Mutational analysis of an antibody Fv designed against a DUF1934 protein

The starting design is an antibody Fv that lies across the strands and neighbouring loops of a DUF1934 domain-containing protein from Aerococcus christensenii. All structures and binding effects described here are computed, and none is measured. Residues are numbered sequentially along each chain, with binder residues marked VH or VL.

Target sequence: MEVIKERVKIVGENQIRQDEEQEVIPFSSLGTIYIHEQAIFLTFEMEDASGKHDIRMKLAKDKQSAEIVRRNNMGKLKLPLVLGKDQTFTYALAGVGQLALQSRLNALEVEGDEGQGRVVCQYDLSDPYKKAIGKYQLELQYWREVV

Starting design: VH: EVQLVESGGGLIQPGGSLRLSCAASGLDLDLDRLSWVRQAPGKGLEWVSVINQGGSTYYADSVKGRFTISRDNSKNTLYLQMNSLRAEDTAVYYCARHQNGLDSWGQGTLVTVSS VL: DIQMTQSPSSLSASVGDRVTITCQASQDIFEDLNWYQQKPGKAPKLLIYDANSLHTGVPSRFSGSGSGTDFTFTISSLQPEDIATYYCQQSLLNPETFGQGTRLEIK

A model of the two together, with the target as the first chain:
Amino acid sequence: MEVIKERVKIVGENQIRQDEEQEVIPFSSLGTIYIHEQAIFLTFEMEDASGKHDIRMKLAKDKQSAEIVRRNNMGKLKLPLVLGKDQTFTYALAGVGQLALQSRLNALEVEGDEGQGRVVCQYDLSDPYKKAIGKYQLELQYWREVV
Amino acid sequence: EVQLVESGGGLIQPGGSLRLSCAASGLDLDLDRLSWVRQAPGKGLEWVSVINQGGSTYYADSVKGRFTISRDNSKNTLYLQMNSLRAEDTAVYYCARHQNGLDSWGQGTLVTVSS
Amino acid sequence: DIQMTQSPSSLSASVGDRVTITCQASQDIFEDLNWYQQKPGKAPKLLIYDANSLHTGVPSRFSGSGSGTDFTFTISSLQPEDIATYYCQQSLLNPETFGQGTRLEIK
């Protein structure tokens, strides 16, 4: 099995809707794309008011699922996303404990190759009783860095 | 508490077929990622197959085309259909649940393929 | 397929010793590496997930470290009940391959 690995520039935004409020968080960073026959991986940093976050996205080649891993000084979030299906997961926070949540992938668009591409990931989070926590859209574009 | 109990192992001749079952409790099979792992006598662990939360399936090359993983959510049971069995398929077969690693395992069921 | 190579294949140590087992992946697996303990006649048991996270109920003498391709599993002070075979496993891509195992004995 052959792996393609390239350094890329990533530009995107994270749209967050909770209750009646909407927030759009733009980001731009250098990262890496890994292309396998089963999945595409994107790794990059993003920064917001709470600090730096290391992000890994795993995007299934069949576009039916994804996984987002976020690491920061408060812990690691491993977010499962399956198209049209609720997925239960736990989020462990340092000094707080574990929080049970559910995720639901609404749309996953993945286009491009190692030279350039685009990803759109729309999902919902809710509590174990199906009460909505928020709606999220992560959209990004990437380009191979040329010397 | 998650519990997984395998059954259906036994002695079978080469070329035969066998279906393993894994009865689950303390989890919803539709919401979990589930695997079969086998261990030949005196040997190490070998990944066999997985069924993901969305229903997609993957197989080790050594069993691809011969084995089929499936689940019946109404019975909360995972299956492994094994066809065209060979001597090298002789092993203890475990079912296991993925959450953080393979964090729940059954006790295993022995499959012996011999003339 | 991602190949996982453990070292050593076997070792013998005394109670109270620090024990180190290594695992090398044939390609970058980030931190998607797990460690298991298997005692004779028993199913494997998860000890460490995601390279360095201790599974619930596992004694703190067990630890893991590493990322990318090189990973280390450590028992800080070996106990008699730690006689077992230890396996690493990558969980990045299917097939989620295991190392060949390291058999640990007490002198």

VL makes most of the initial contacts. VL F30 rests against target Y34, T43 and R56, while VL E31, D32 and D50 form salt bridges with target R71, R56 and K78, respectively. VL L92 and L93 cover target F41, with L93 also reaching target H36. Backbone hydrogen bonds join VL L92 to target K58 and VL N94 to target Q38. VH Q53 touches target V82, and VH D30 pairs with target K85, which also lies near the like-charged VH R71. Each step is compared with the baseline, the best design up to that point.

In step 1, VL F30L and L93V yield a far looser predicted binder. VL L30 keeps target Y34 and reaches F41 but gives up T43 and R56, VL V93 loses target F41, and the pose shifts. The smaller side chains probably cover this surface less completely, although their effects cannot be separated.

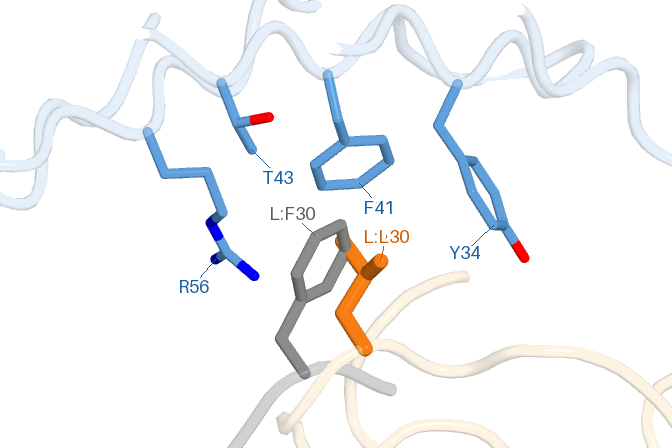
VL F30L near target Y34, F41, T43 and R56, with the old side chain gray, the new one orange and target residues blue. These views use one predicted model apiece and draw its polar contacts as dashes; the discussion ignores those that don't recur across predictions.

Step 2 introduces VL D32N and D50F, and the predicted consequence is a large loss of binding. The aspartates had paired with target R56 and K78, and the variant cannot be placed reliably. Removing negative charge opposite a basic surface is the likely cause.

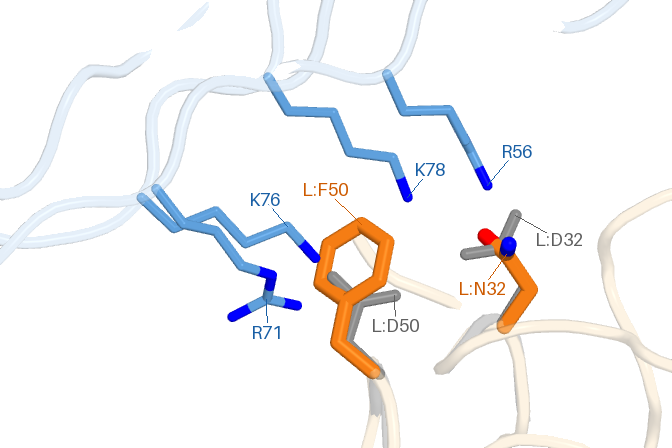
VL D32N and D50F, overlaid on the earlier pose, near target R56, R71, K76 and K78.

Step 3 combines VH L31N, VH L102F and VL L92P, which together strengthen the predicted interaction. VH L31 only grazed target D86 and Q87, whereas asparagine lies against Q87 and hydrogen-bonds to the T88 backbone. VL P92 preserves the contacts with target F41 and K58, and VH 102 makes no lasting contact before or after. VL D28 gains a hydrogen bond to target Y34. The new polar contacts may explain the gain, and all three mutations enter the baseline.

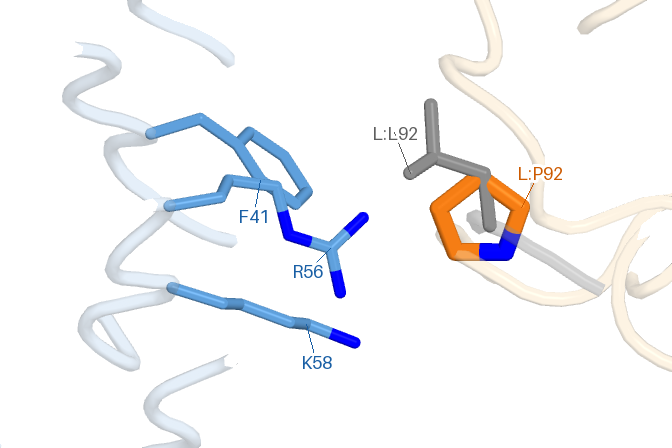
VL L92P near target F41, R56 and K58.

The step 4 variant, VH T57I with VL N94Y, shows better predicted binding. VL Y94 meets target Q38 much as asparagine did, and VH 57 stays out of contact, so the mutated sites offer little explanation. Elsewhere, VH D30 gains a backbone hydrogen bond to target K85, VH S56 bonds to target D62 and VL L93 reaches target Q38, while VH N31 loses its bond to target T88. The interface may settle better as a whole. Both mutations are carried forward.

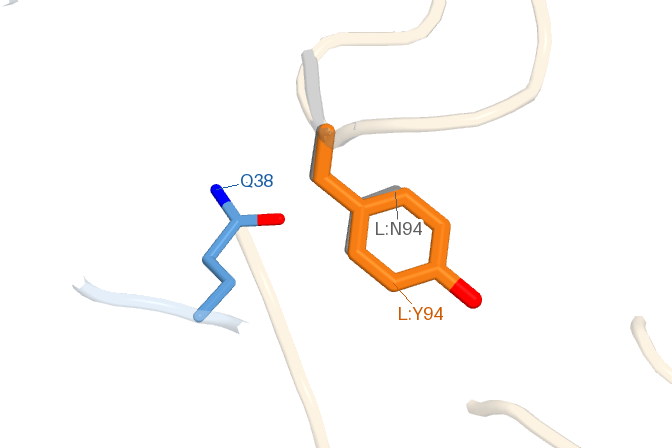
VL N94Y beside target Q38.

In step 5, VL D32Q, S91N and Y94K give a much weaker binder in the model. No dependable pose emerges. VL D32 had paired with target R56 despite the nearby acidic E67, VL S91 had skimmed target K58, and VL Y94 had held target Q38. As in step 2, losing the charge at VL 32 is a plausible contributor.

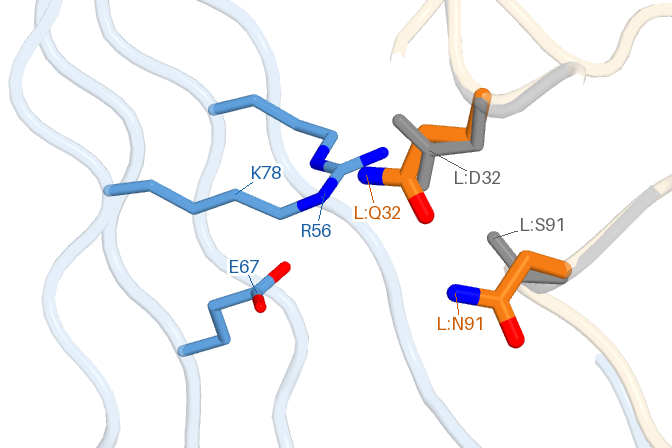
VL D32Q and S91N, overlaid on the earlier pose, near target R56, E67 and K78.

Step 6 tests VL D28S and D50Y, with a large predicted loss as the result. In the baseline, VL D28 bonds to target Y34 and VL D50 bridges target K76 and K78. The variant sits differently, with VL S28 by target R56 and V69 and VL Y50 against target H36, Q38 and F41. This suggests that the lost acids help to orient the Fv.

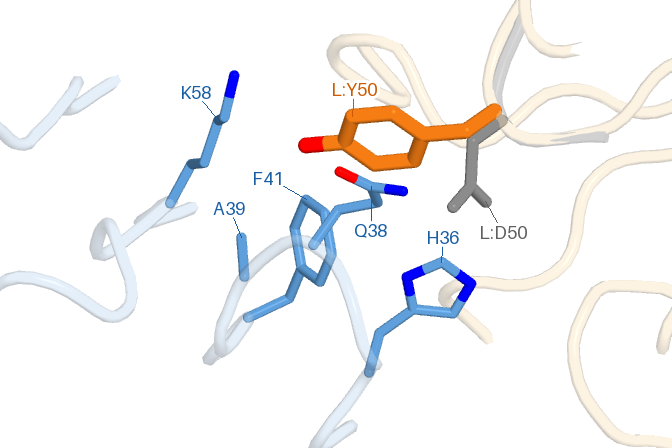
VL D50Y, with the old binder overlaid on the new pose, near target H36, Q38, F41 and K58.

In step 7, VH N31P and VL D50I sharply weaken the predicted interaction. The position of the Fv becomes uncertain. VH N31 had only light contact with target K85 to Q87, though proline could distort its loop. Isoleucine at VL 50 cannot pair with target K76 or K78, which is probably costly.

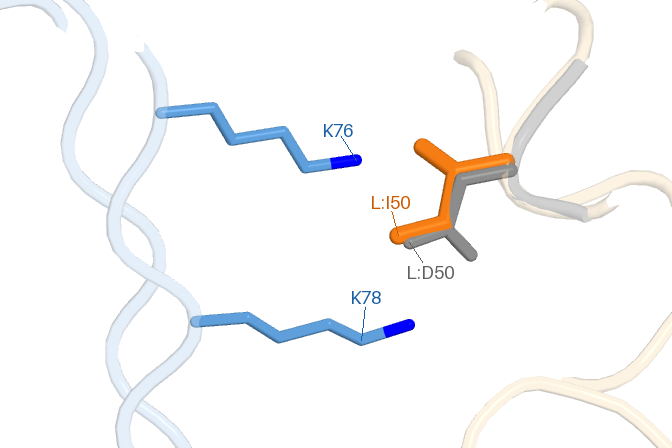
VL D50I, overlaid on the earlier pose, near target K76 and K78.

The step 8 variant, VH D30L, N31I and Q99Y, shows far poorer predicted binding. VH I31 settles against target Q87. VH Y99, replacing a glutamine that brushed target T88, contacts target F89 and hydrogen-bonds to T90. VH L30, however, loses the salt bridge and backbone hydrogen bond to target K85, and the added contacts apparently do not compensate.

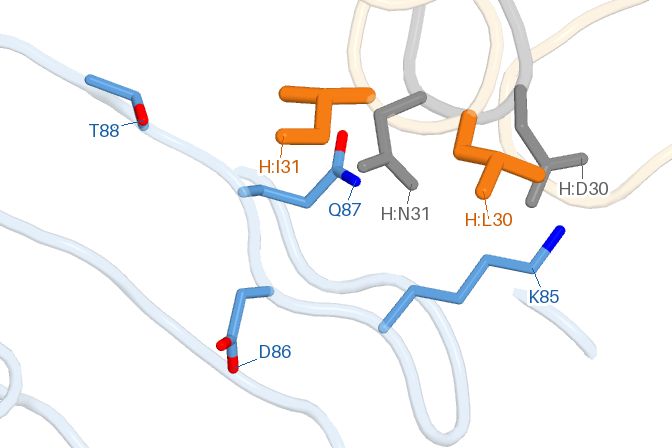
VH D30L and N31I near target K85, D86, Q87 and T88.

In step 9, VH N31L, VL S53D and VL Y94N produce a much looser predicted complex. VH 31 remains peripheral, and VL D53, previously out of contact, gains a salt bridge to target K76. VL N94 keeps the backbone bond to target Q38 but fits less closely against it. The contacts of VH S56 with target D62 and VL L93 with target Q38 disappear. Both arrived in step 4, so tyrosine may support them.

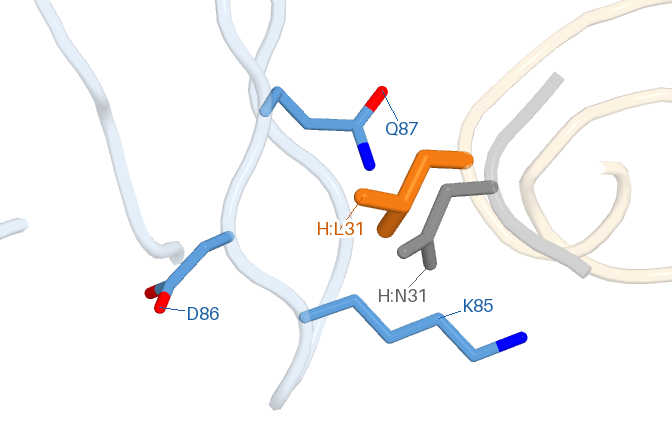
VH N31L near target K85, D86 and Q87.

Step 10 makes VH N31D, H98F and Q99N, and the computed outcome is essentially no difference. None of these positions engages the target closely before or after, which may explain the tolerance. VL D28 loosens against target Y34, and VL F30 leaves target T43. The baseline is retained.

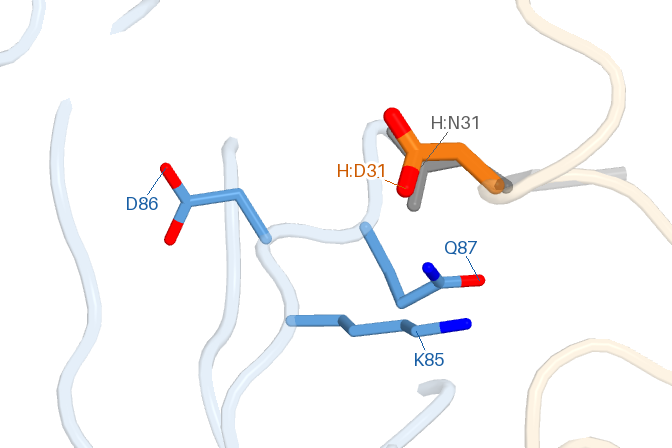
VH N31D near target K85, D86 and Q87.

In step 11, VH G54K, VL F30Y and VL D50E greatly weaken the modelled interaction. VH K54 adds contacts with target Q64, V82 and the L83 backbone. VL Y30, however, keeps only target R56, losing Y34, F41 and T43. VL E50 still pairs with target K78 but meets K76 through a backbone hydrogen bond, while VL E31 takes over that salt bridge. VL D28 loses its bond to target Y34. Disruption around Y34 and F41 probably outweighs the additions.

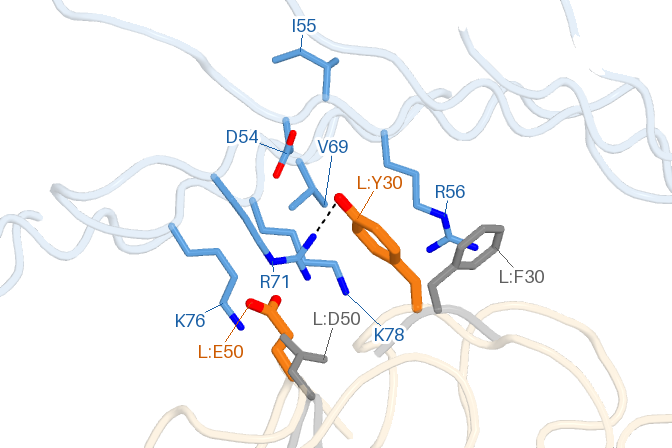
VL F30Y and D50E near target R56, V69, R71, K76 and K78.

The step 12 variant, VL F30I with P92V, shows much poorer predicted binding. Like leucine in step 1, VL I30 touches target Y34 and F41 but not T43 or R56. VL V92 contacts target H36 and F41 without the backbone bond to K58, and VL D28 moves from target Y34 to K5 and H36. A branched aliphatic residue at VL 30 seems a poor substitute for the flat ring.

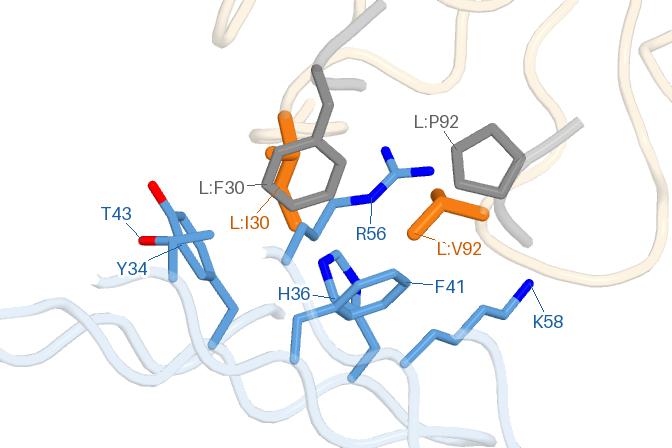
VL F30I and P92V near target Y34, H36, F41, T43, R56 and K58.

In step 13, VL D28G, P92L and L93T yield a looser predicted binder. VL L92 maintains the contacts with target F41 and K58. VL G28 loses target Y34, and the smaller, more polar VL T93 leaves target F41 and only skims H36 and Q38. Reduced coverage of these aromatic residues is a likely explanation.

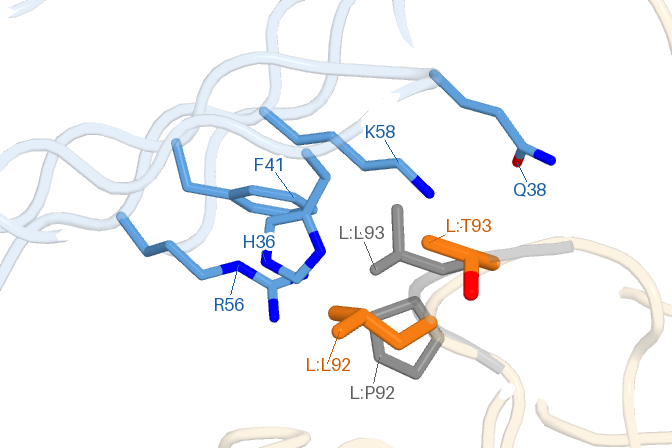
VL P92L and L93T near target H36, Q38, F41, R56 and K58.

Step 14 introduces VL F30Y, D50R and L93S, and the predicted consequence is a large loss. The Fv adopts another pose. VL R50 abandons target K76 and K78 for H36 and the acidic E37, VL Y30 moves toward target K58, E67 and V69, and VL S93 leaves the aromatic patch for target K5 and R56. Repulsion between arginine and the lysines may promote the move.

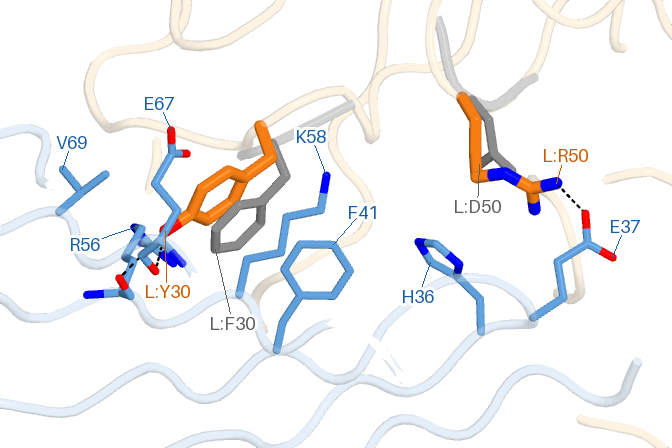
VL F30Y and D50R, with the old binder overlaid on the new pose, near target H36, E37, F41, R56 and K58.

In step 15, VH G54L and VL D50E weaken the predicted interaction. Where glycine grazed target V82, VH L54 contacts Q64, V82 and K85. VL E50 rearranges as in step 11, while VH S56 loses target D62 and VH Y58 loses target Q38. The longer acid, the bulk at VH 54 or both may displace the Fv. The loss is milder than in step 11, consistent with the retention of VL F30.

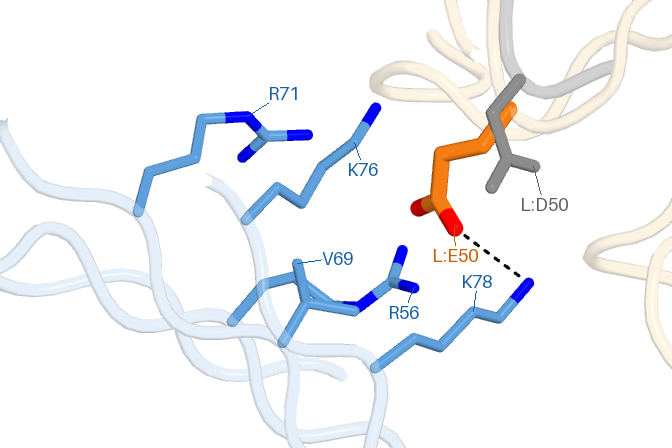
VL D50E near target R56, V69, R71, K76 and K78.

The step 16 variant, VH G54A with VL P92V, shows better predicted binding. The methyl group of VH A54 meets target Q64, perhaps filling a small gap without displacing its neighbours. VL V92 keeps both target F41 and the backbone bond to K58, suggesting that the loss in step 12 owed more to VL F30I. Both mutations join the baseline.

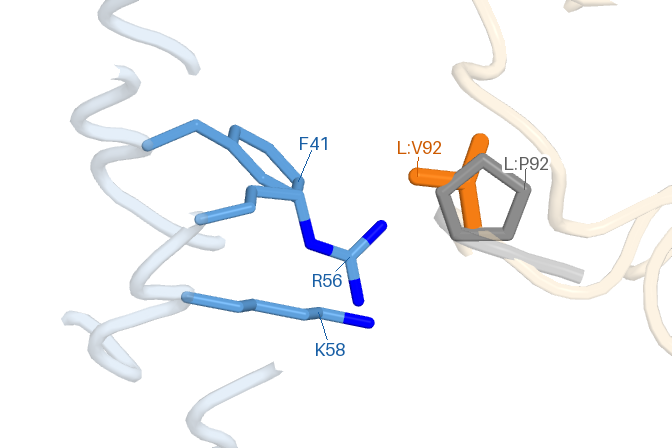
VL P92V near target F41, R56 and K58.

In step 17, VH D30K and VL F30L give a far weaker predicted binder. VH K30 brings a like charge to target K85 and loses the salt bridge and backbone bond there. VL L30 retains target Y34, F41 and R56 but not T43. Both mutations plausibly contribute.

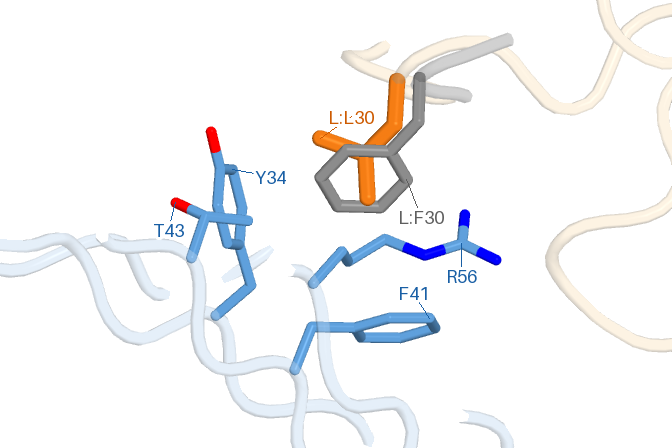
VL F30L near target Y34, F41, T43 and R56.

The best design is that of step 16, carrying VH L31N, G54A, T57I and L102F and VL L92V and N94Y. Its interface is modelled with confidence, and it is predicted to bind far better than the starting design.

Final design: VH: EVQLVESGGGLIQPGGSLRLSCAASGLDLDNDRLSWVRQAPGKGLEWVSVINQAGSIYYADSVKGRFTISRDNSKNTLYLQMNSLRAEDTAVYYCARHQNGFDSWGQGTLVTVSS VL: DIQMTQSPSSLSASVGDRVTITCQASQDIFEDLNWYQQKPGKAPKLLIYDANSLHTGVPSRFSGSGSGTDFTFTISSLQPEDIATYYCQQSVLYPETFGQGTRLEIK

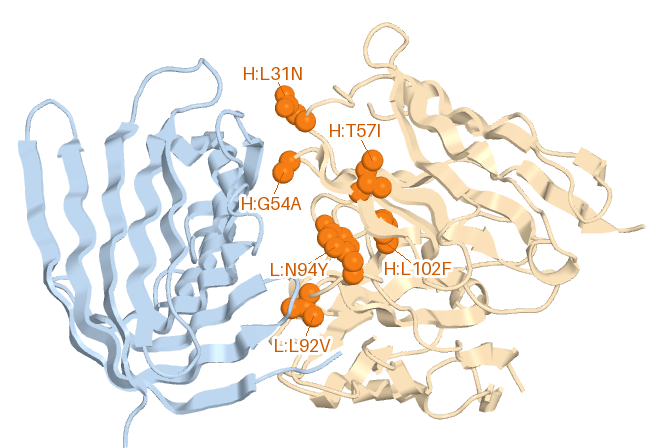
The final complex, with the target pale blue, the binder pale orange and side chains that differ from the start as orange spheres.

Because mutations were tested in groups, individual preferences are inferred. The predictions favor hydrophobic cover over target Y34, H36, F41 and T43, supplied by phenylalanine at VL 30 and leucine at VL 93. They also favor acids facing the target's basic residues: VL E31 at R71, VL D32 at R56 and K78, VL D50 at K76 and K78, and VH D30 at K85. VL 92 accepts leucine, proline or valine while keeping its backbone bond to target K58. At the edges, the favored design has VL D28 at target Y34, VL Y94 at target Q38 and a small alanine at VH 54 beside target Q64.

The predictions disfavor neutralizing or reversing the acids at VH 30, VL 32 and VL 50, lengthening VL D50, replacing VL F30 even with tyrosine, shrinking VL L93, and placing a large residue at VH 54. Extra peripheral contacts do not appear to repay the loss of these central ones.